The binder covers a patch of the target where a β-strand near the N-terminus runs beside an α-helix, presenting exposed backbone, a cluster of hydrophobic side chains and several arginines. The target is an anti-sigma regulatory factor (Ser/Thr protein kinase) from Streptosporangiaceae, and the binder is a 68-residue minibinder. Every structure and binding outcome described here is a computational prediction, not a measurement.

Target sequence: MPSWRMSRYFLGRPASVTEARRFVTVFLGGWPIVPTAELIVSELSTNAIRHSASGRFGGRFAVSIQAEPDRVWLGVVDQGGPHVPAVMHDCAHLDEHDDESGRGLLLVSCLADSWGVSGDVAGRTVWALLKVTPTLAAPATAPVTAMLGVASCR

Starting binder: DLAEKFTAEGVPAEILDQALDRLDEIMDELRREVEAAGSGEEAARIAIALGSYQEMADFVREQRRKQQ

Co-folded model of the target and the binder:
Amino acid sequence: MPSWRMSRYFLGRPASVTEARRFVTVFLGGWPIVPTAELIVSELSTNAIRHSASGRFGGRFAVSIQAEPDRVWLGVVDQGGPHVPAVMHDCAHLDEHDDESGRGLLLVSCLADSWGVSGDVAGRTVWALLKVTPTLAAPATAPVTAMLGVASCR
Amino acid sequence: DLAEKFTAEGVPAEILDQALDRLDEIMDELRREVEAAGSGEEAARIAIALGSYQEMADFVREQRRKQQ
């Protein structure tokens, strides 16, 4: 099966998070990882808006999908800034003032088969990879989250 | 609008056709919701969403046309 790629720019506003989720569900519909992909793109888009220049007046972010027969890559491209995306590991991050990006990335690290950050202060891509077990049409009753979410956290 | 930008490479016709079916279904439901909306504010929000989905559908149709 051929690989394919699609991307879309969104205004850096909270309302765009719903649109980003829809972009993912429209083009990945029918795949068992769709609920996981939707959650990941929601967290990554929210982080771009809250913690990068993408959330400033006139700011934008992009969502990119790269699909292969056995995996999907999701990326959110932001306009950068001094905040470096990182998973929350430190008790100091529990002061409850500016932990939101670290909590979202912790969720991504549990759900994705792998994730990472590229770029710098001028613009970053935060990405997640989801492996897809080839699924025959017959197992429509299998829970999608049981297939993907638990395994990625281990 | 020039404020929104789509790119696509190598998207199979099957994926485009399925996406368009999903978009058409979403838009049909939203049109029914506009008719049932209880306020002008609610109707306006739904109409904005319809416009956004229409732009995505237009992009998909253009991609599909290029394959023919």

At the outset, binder residues 5 to 9 pair with the target's strand through backbone hydrogen bonds to Tyr9, Ser7 and Arg5. The binder's next loop and the start of its first helix gather around target Trp4, and its two helices cover target Arg22, Phe23, Val26 and Phe27. Each variant makes swaps in the template, the best design so far, and is compared with it.

## Variant 1: K5N+V11M

Predicted affinity rises with K5N+V11M. In the binder's loop, Val11 touched only target Trp4, whereas the longer, flexible Met11 also reaches target Met6 and Phe27. Binder Asn5 keeps the backbone bond to target Tyr9 and adds a hydrogen bond to target Arg60, where lysine's positive charge was probably less suitable. Either swap could be responsible, and both enter the template.

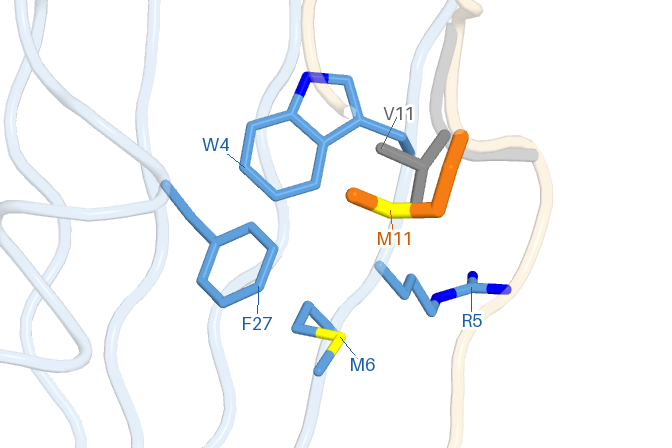
V11M beside target Trp4, Arg5, Met6 and Phe27, with the old side chain gray, the new one orange and target residues blue. Each close-up shows one of several predicted models, with close polar atoms joined by dashes; only those that persist from model to model count as bonds in the text.

## Variant 2: F6Y+S52R

F6Y+S52R leaves predicted affinity about the same. On the binder's strand, Tyr6 lies against target Met6 and Arg8 as phenylalanine did, and adds a hydrogen bond to that arginine. In the second helix, binder Arg52 trades serine's hydrogen bond to target Arg8 for a salt bridge with target Glu19. These exposed polar contacts may be worth little against competing water. The template stands.

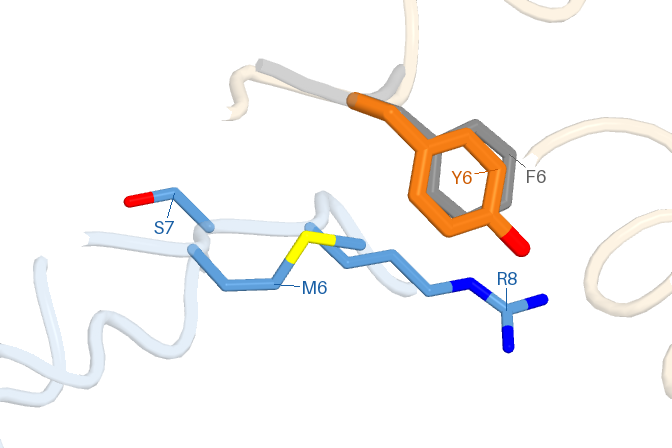
F6Y with target Met6, Ser7 and Arg8.

## Variant 3: A8D+R22Y

A8D+R22Y is a poorer predicted binder. Arg22, in the binder's first helix, donated hydrogen bonds to the backbone of target Val26 and Gly29. Tyrosine loses them and rests against target Thr25, Val26 and Val144. Binder Asp8, like the alanine before it, only grazes target Arg5 and Met6. The lost backbone bonds are a plausible cause, though the aspartate may contribute, and neither swap is kept.

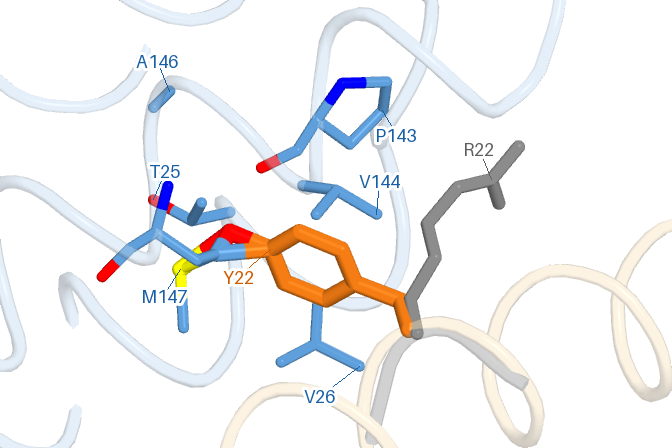
R22Y, with the old binder overlaid on the new pose, among target Thr25, Val26, Pro143, Val144, Ala146 and Met147.

## Variant 4: T7N+M11V

With T7N+M11V, predicted affinity holds steady. Binder Asn7 retains the backbone pairing with target Ser7. Returning binder position 11 to valine gives up target Met6 and Phe27 but keeps Trp4. Methionine's extra reach therefore seems dispensable, unless the asparagine compensates, which cautions against crediting it alone for the earlier gain. The template keeps Met11.

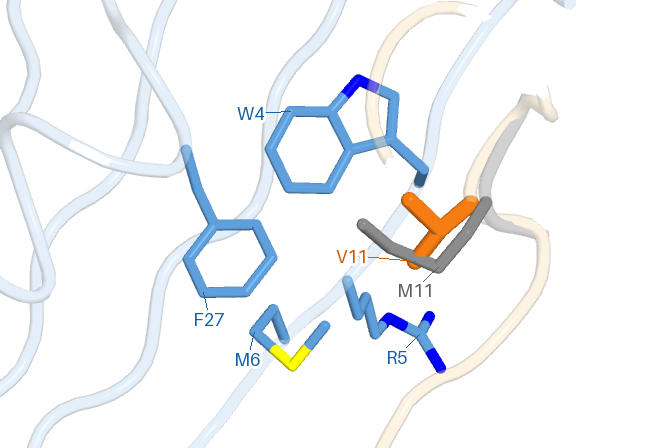
M11V with target Trp4, Arg5, Met6 and Phe27.

## Variant 5: G10A+L23E

Predicted affinity falls sharply for G10A+L23E. Leu23, in the binder's first helix, lay against target Val26, but glutamate finds no lasting contact, and binder Ala19 also loses that valine. A charged group is probably ill suited to this hydrophobic spot. Binder Ala10 skims target Ser3 and Trp4 just as glycine did, although it could restrict the loop's backbone. Both swaps are dropped.

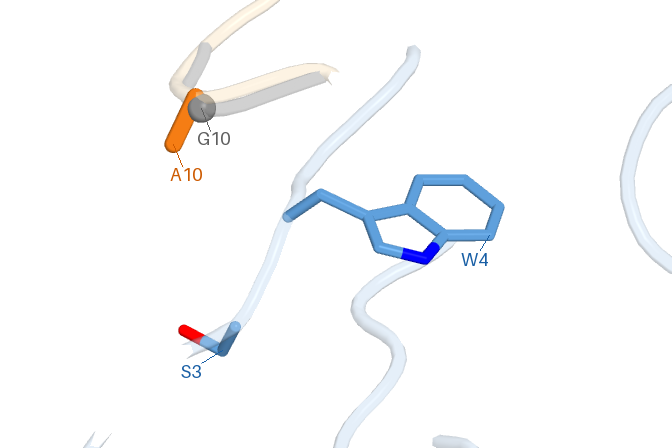
G10A near target Ser3 and Trp4.

## Variant 6: P12A+E29Q

P12A+E29Q makes a much poorer predicted binder. The binder's loop residue Pro12 rested on target Trp4, and alanine no longer holds that contact. Proline fits well against aromatic rings and stiffens loops, so both roles may be lost. In the first helix, binder Gln29 gives up glutamate's marginal contact with target Arg22, along with a charge that could attract it. The template is unchanged.

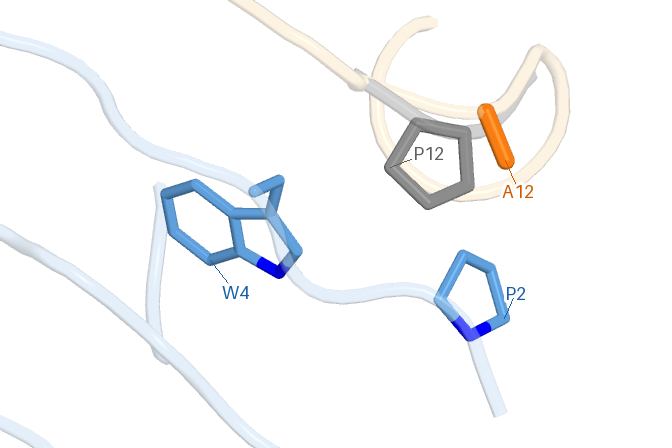
P12A with target Pro2 and Trp4.

## Variant 7: T7S+F59Y

T7S+F59Y is a better predicted binder. Binder Ser7 makes the same backbone pairing with target Ser7 as threonine did, and Tyr59, in the binder's second helix, touches target Met6 as phenylalanine did. One swap removes a methyl group and the other adds a hydroxyl, but the contacts do not explain the gain. Both join the template.

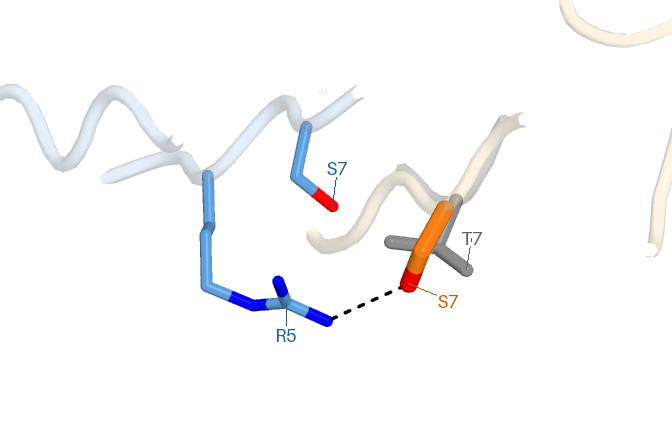
T7S beside target Arg5 and Ser7.

## Variant 8: R45E+M56H

Predicted affinity falls with R45E+M56H. From the binder's second helix, Met56 reached target Arg8, Phe23 and Phe27, while histidine touches only the phenylalanines. Its rigid, polar ring may suit this hydrophobic site less well than a flexible chain. Binder position 45 has no persistent target contact with either charge, so any effect there is presumably indirect. Neither swap is retained.

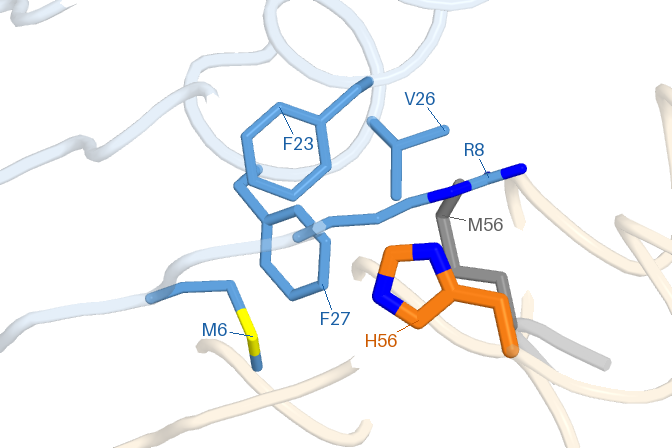
M56H among target Met6, Arg8, Phe23, Val26 and Phe27.

## Variant 9: F6Y+M56H

F6Y+M56H yields a poorer predicted binder. Binder Tyr6 adds target Met6 to its contact with target Arg8. Binder His56 touches target Met6, Phe23 and Phe27 and hydrogen-bonds to target Arg8, which methionine simply lay against. Since F6Y appeared earlier in a neutral pair, histidine is the likelier liability, despite its new bond. The template stays.

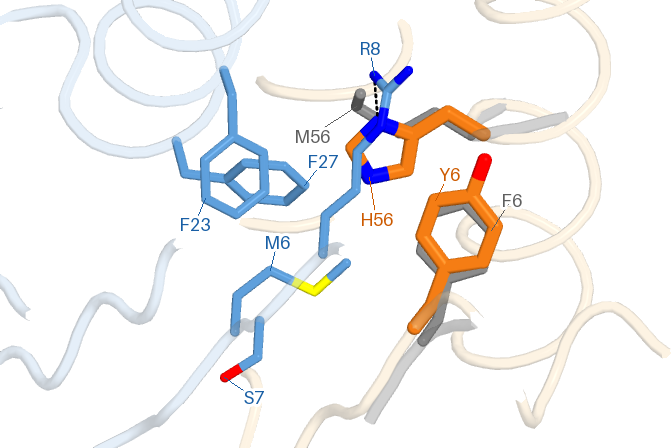
M56H and F6Y, with the old binder overlaid on the new pose, beside target Met6, Ser7, Arg8, Phe23 and Phe27.

## Variant 10: I15V+M56H

For I15V+M56H, predicted affinity falls. Val15, in the binder's first helix, still meets target Trp4, though with a smaller side chain. Binder His56 again hydrogen-bonds to target Arg8 and touches target Phe23 and Phe27. Histidine has now accompanied a loss with three different partner swaps, which suggests it is a poor substitute for methionine here. Both swaps are set aside.

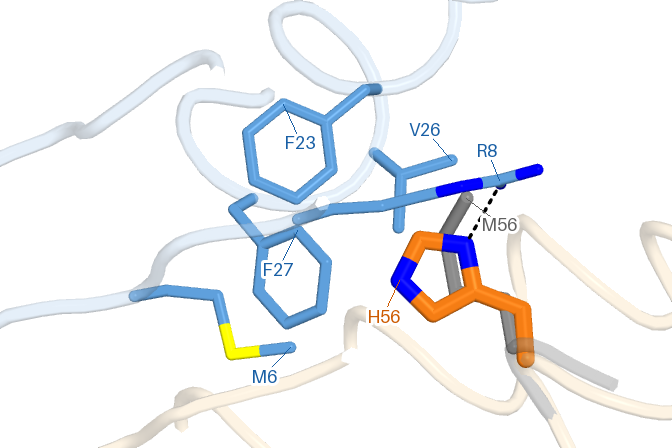
M56H with target Met6, Arg8, Phe23, Val26 and Phe27.

## Variant 11: F6Y+A8V

F6Y+A8V is neither a better nor a poorer predicted binder. Both positions lie on the binder's strand. Tyr6 touches target Met6 as well as Arg8, and Val8 takes over alanine's contact with target Met6. Valine is comfortable in strands, and these modest enlargements seem to fit without adding anything. The template carries on as before.

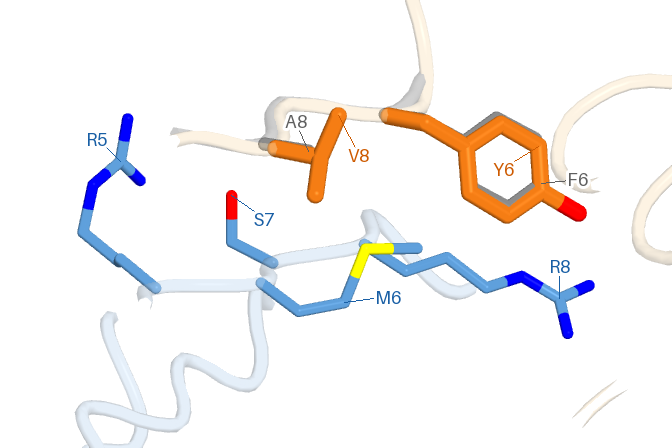
F6Y and A8V along target Arg5, Met6, Ser7 and Arg8.

## Variant 12: A49R+M56L

Predicted affinity is essentially unchanged by A49R+M56L. In the binder's second helix, Arg49 turns a glancing contact with target Glu19 into a salt bridge, but also approaches the like-charged target Arg22. Binder Leu56 keeps target Phe27 while losing Arg8 and Phe23. Leucine may be tolerated because it remains aliphatic, or the salt bridge may offset a loss. Neither swap is adopted.

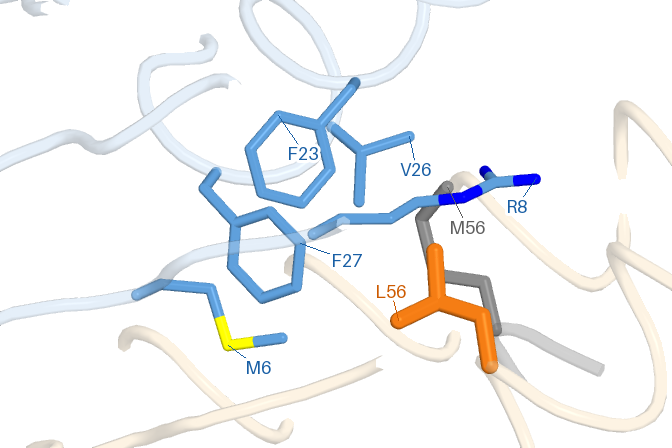
M56L among target Met6, Arg8, Phe23, Val26 and Phe27.

## Variant 13: M11I+L23K

M11I+L23K is a far poorer predicted binder. Binder Ile11 keeps target Trp4 and Met6 but misses Phe27. Binder Lys23 loses leucine's contact with target Val26, and the neighboring binder Arg22 loses its bonds to the backbone of target Val26 and Gly29. Valine at position 11 also missed Phe27 without an overall cost, so suspicion falls mainly on lysine. Either charge at position 23 has now accompanied a large drop, and the template stands.

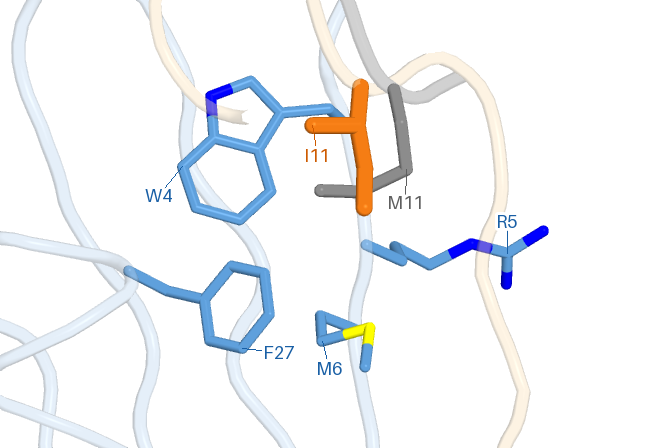
M11I with target Trp4, Arg5, Met6 and Phe27.

## Variant 14: M11F+I15V

With M11F+I15V, predicted affinity falls steeply. Binder Phe11 touches target Trp4, Met6 and Phe27 just as methionine did, and binder Val15 still touches target Trp4. Farther away, binder Arg22 loses its bond to the backbone of target Val26, and binder Ile26 leaves target Arg22. A rigid ring beside a shortened neighbor may change how the helix sits, though that is uncertain. Both swaps are discarded.

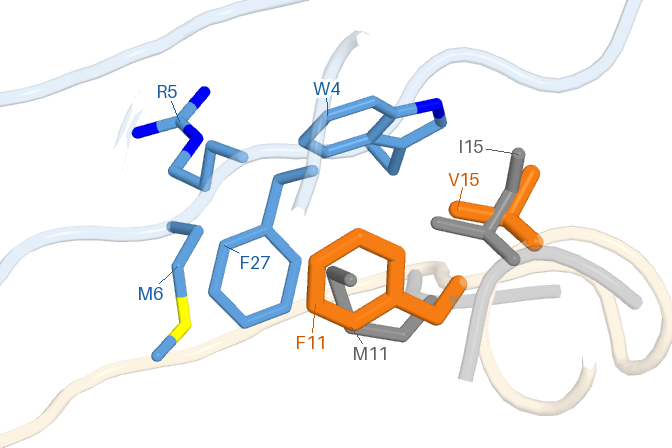
M11F and I15V beside target Trp4, Arg5, Met6 and Phe27.

## Variant 15: A19M+Y53F

Predicted affinity falls a long way with A19M+Y53F. Ala19, in the binder's first helix, sat against target Val26 and Phe27. Methionine touches target Trp4 and Phe27 instead, while binder Met11 loses that phenylalanine and binder Pro12 loses the tryptophan, which suggests crowding. In the second helix, binder Phe53 lacks the hydroxyl that bonded to target Glu19 and lies against target Arg22 and Val26. Either change could be costly, and neither is kept.

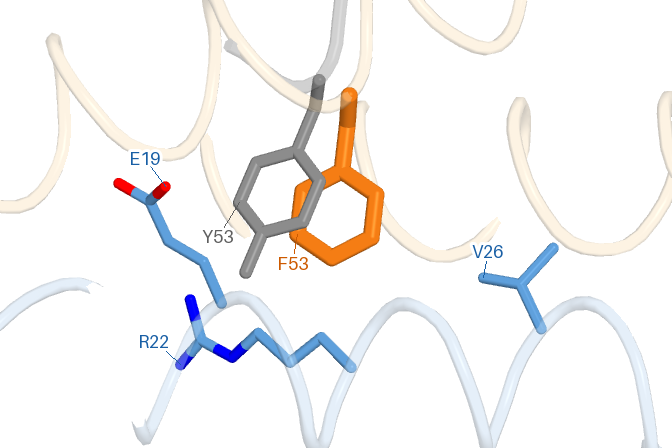
Y53F with target Glu19, Arg22 and Val26.

## Variant 16: E4R+I15F

E4R+I15F gives a much poorer predicted binder. Binder Phe15 reaches target Phe27 in addition to Trp4, but binder Pro12 loses its place on the tryptophan, so the ring may be too bulky. Near the binder's N-terminus, Glu4 brushed target Tyr9, whereas Arg4 brushes target Arg60, a potentially repulsive pairing. The template remains as it was.

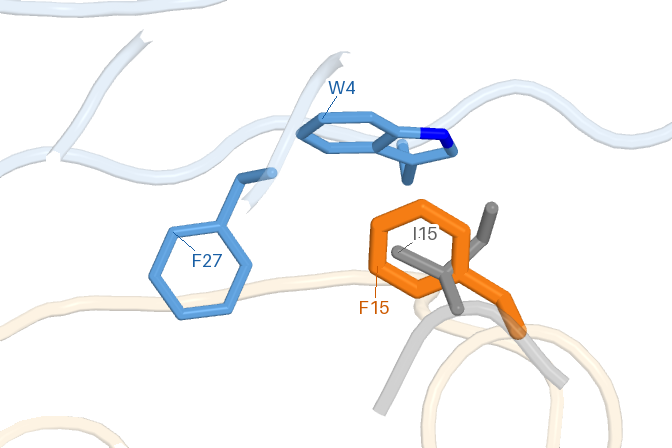
I15F beside target Trp4 and Phe27.

## Variant 17: A8E+P12R

A8E+P12R is a poorer predicted binder than the template. Binder Glu8 keeps alanine's contact with target Met6, but brings a charge to a nonpolar neighbor. Binder Arg12 touches target Pro2 in place of Trp4, and binder Ser52 loses its hydrogen bond to target Arg8. As with P12A, separation from the tryptophan is a plausible cause. Neither swap goes forward.

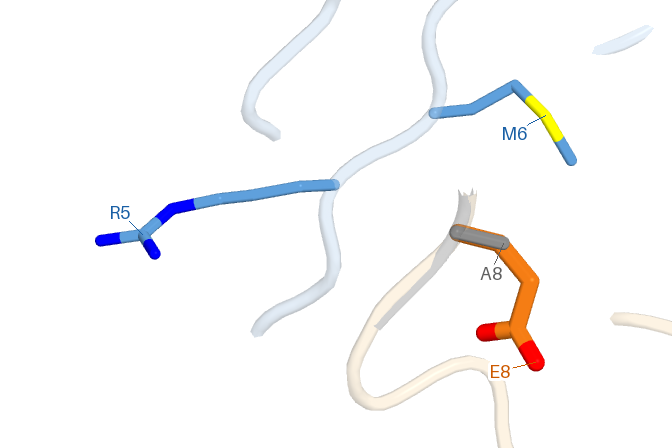
A8E near target Arg5 and Met6.

## Variant 18: A8L+P12Q

Predicted affinity falls heavily with A8L+P12Q. Binder Leu8 still contacts target Met6, while binder Gln12 exchanges target Trp4 for Pro2. Every replacement of the binder's Pro12 has lost the tryptophan and accompanied a decline, which points to the proline, although leucine's bulk may add to the cost. The template keeps both of its residues.

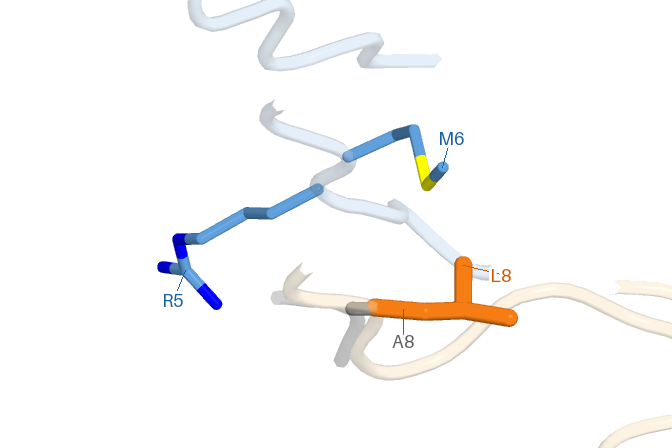
A8L near target Arg5 and Met6.

## Variant 19: E55V+M56W

E55V+M56W makes a poorer predicted binder. In the binder's second helix, Glu55 formed a salt bridge with target Arg8, and valine has no lasting target contact. Binder Trp56 keeps target Phe23 and Phe27 and gains Val26, but also leaves Arg8. The lost salt bridge, the large ring or both may account for the decline, and the swaps are dropped.

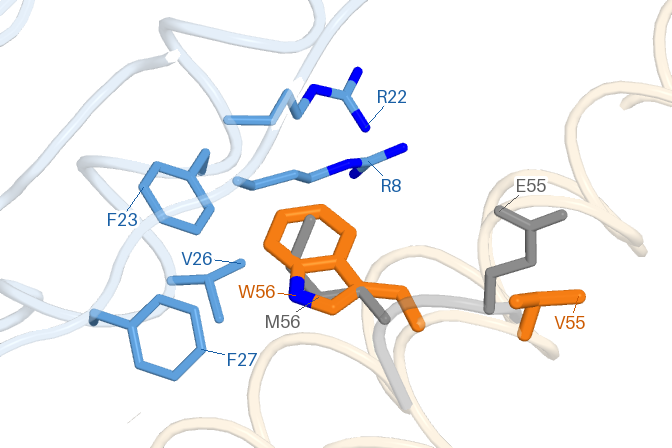
M56W and E55V with target Arg8, Arg22, Phe23, Val26 and Phe27.

## What the target asks of a binder

The best design is variant 7, which carries K5N+T7S+V11M+F59Y relative to the start. It is a better predicted binder than the starting design, and its interface is modelled with confidence.

Final binder: DLAENFSAEGMPAEILDQALDRLDEIMDELRREVEAAGSGEEAARIAIALGSYQEMADYVREQRRKQQ

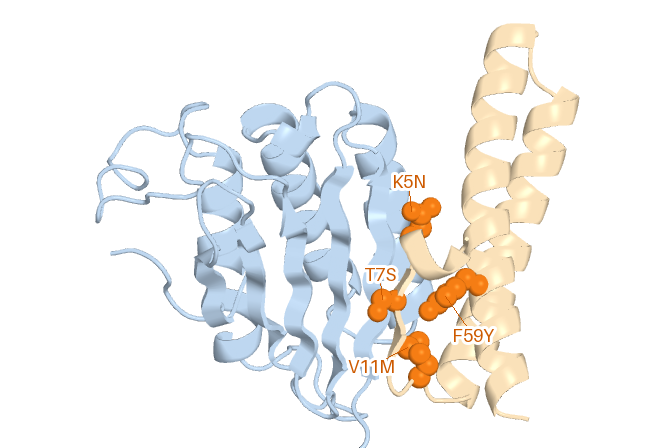
The whole final complex, with the target pale blue, the binder pale orange and the side chains that differ from the start as orange spheres.

Because the swaps came in pairs, preferences at single positions are inferences. The predictions favor a binder strand whose Asn5, Ser7 and Glu9 pair with the backbone of target Tyr9, Ser7 and Arg5, with Asn5 also bonding to target Arg60. Phenylalanine or tyrosine fits at binder position 6, and alanine or valine at 8.

Around target Trp4, Met6, Val26 and Phe27, they favor closely fitted nonpolar side chains on the binder: methionine or valine at 11, proline at 12, isoleucine at 15, alanine at 19 and leucine at 23. Methionine, or possibly leucine, suits binder position 56, supported by Tyr59 against target Met6 and Val60 against target Phe27.

At the rim, they favor keeping binder Arg22 on the backbone of target Val26 and Gly29, binder Tyr53 on target Glu19, and binder Ser52 and Glu55 on target Arg8. Adding salt bridges to target Glu19 brings no net predicted gain.

The binder changes to avoid, going by these predictions, are replacing Pro12, putting a charge at 23, placing a ring at 11, 15 or 56, and enlarging Ala19.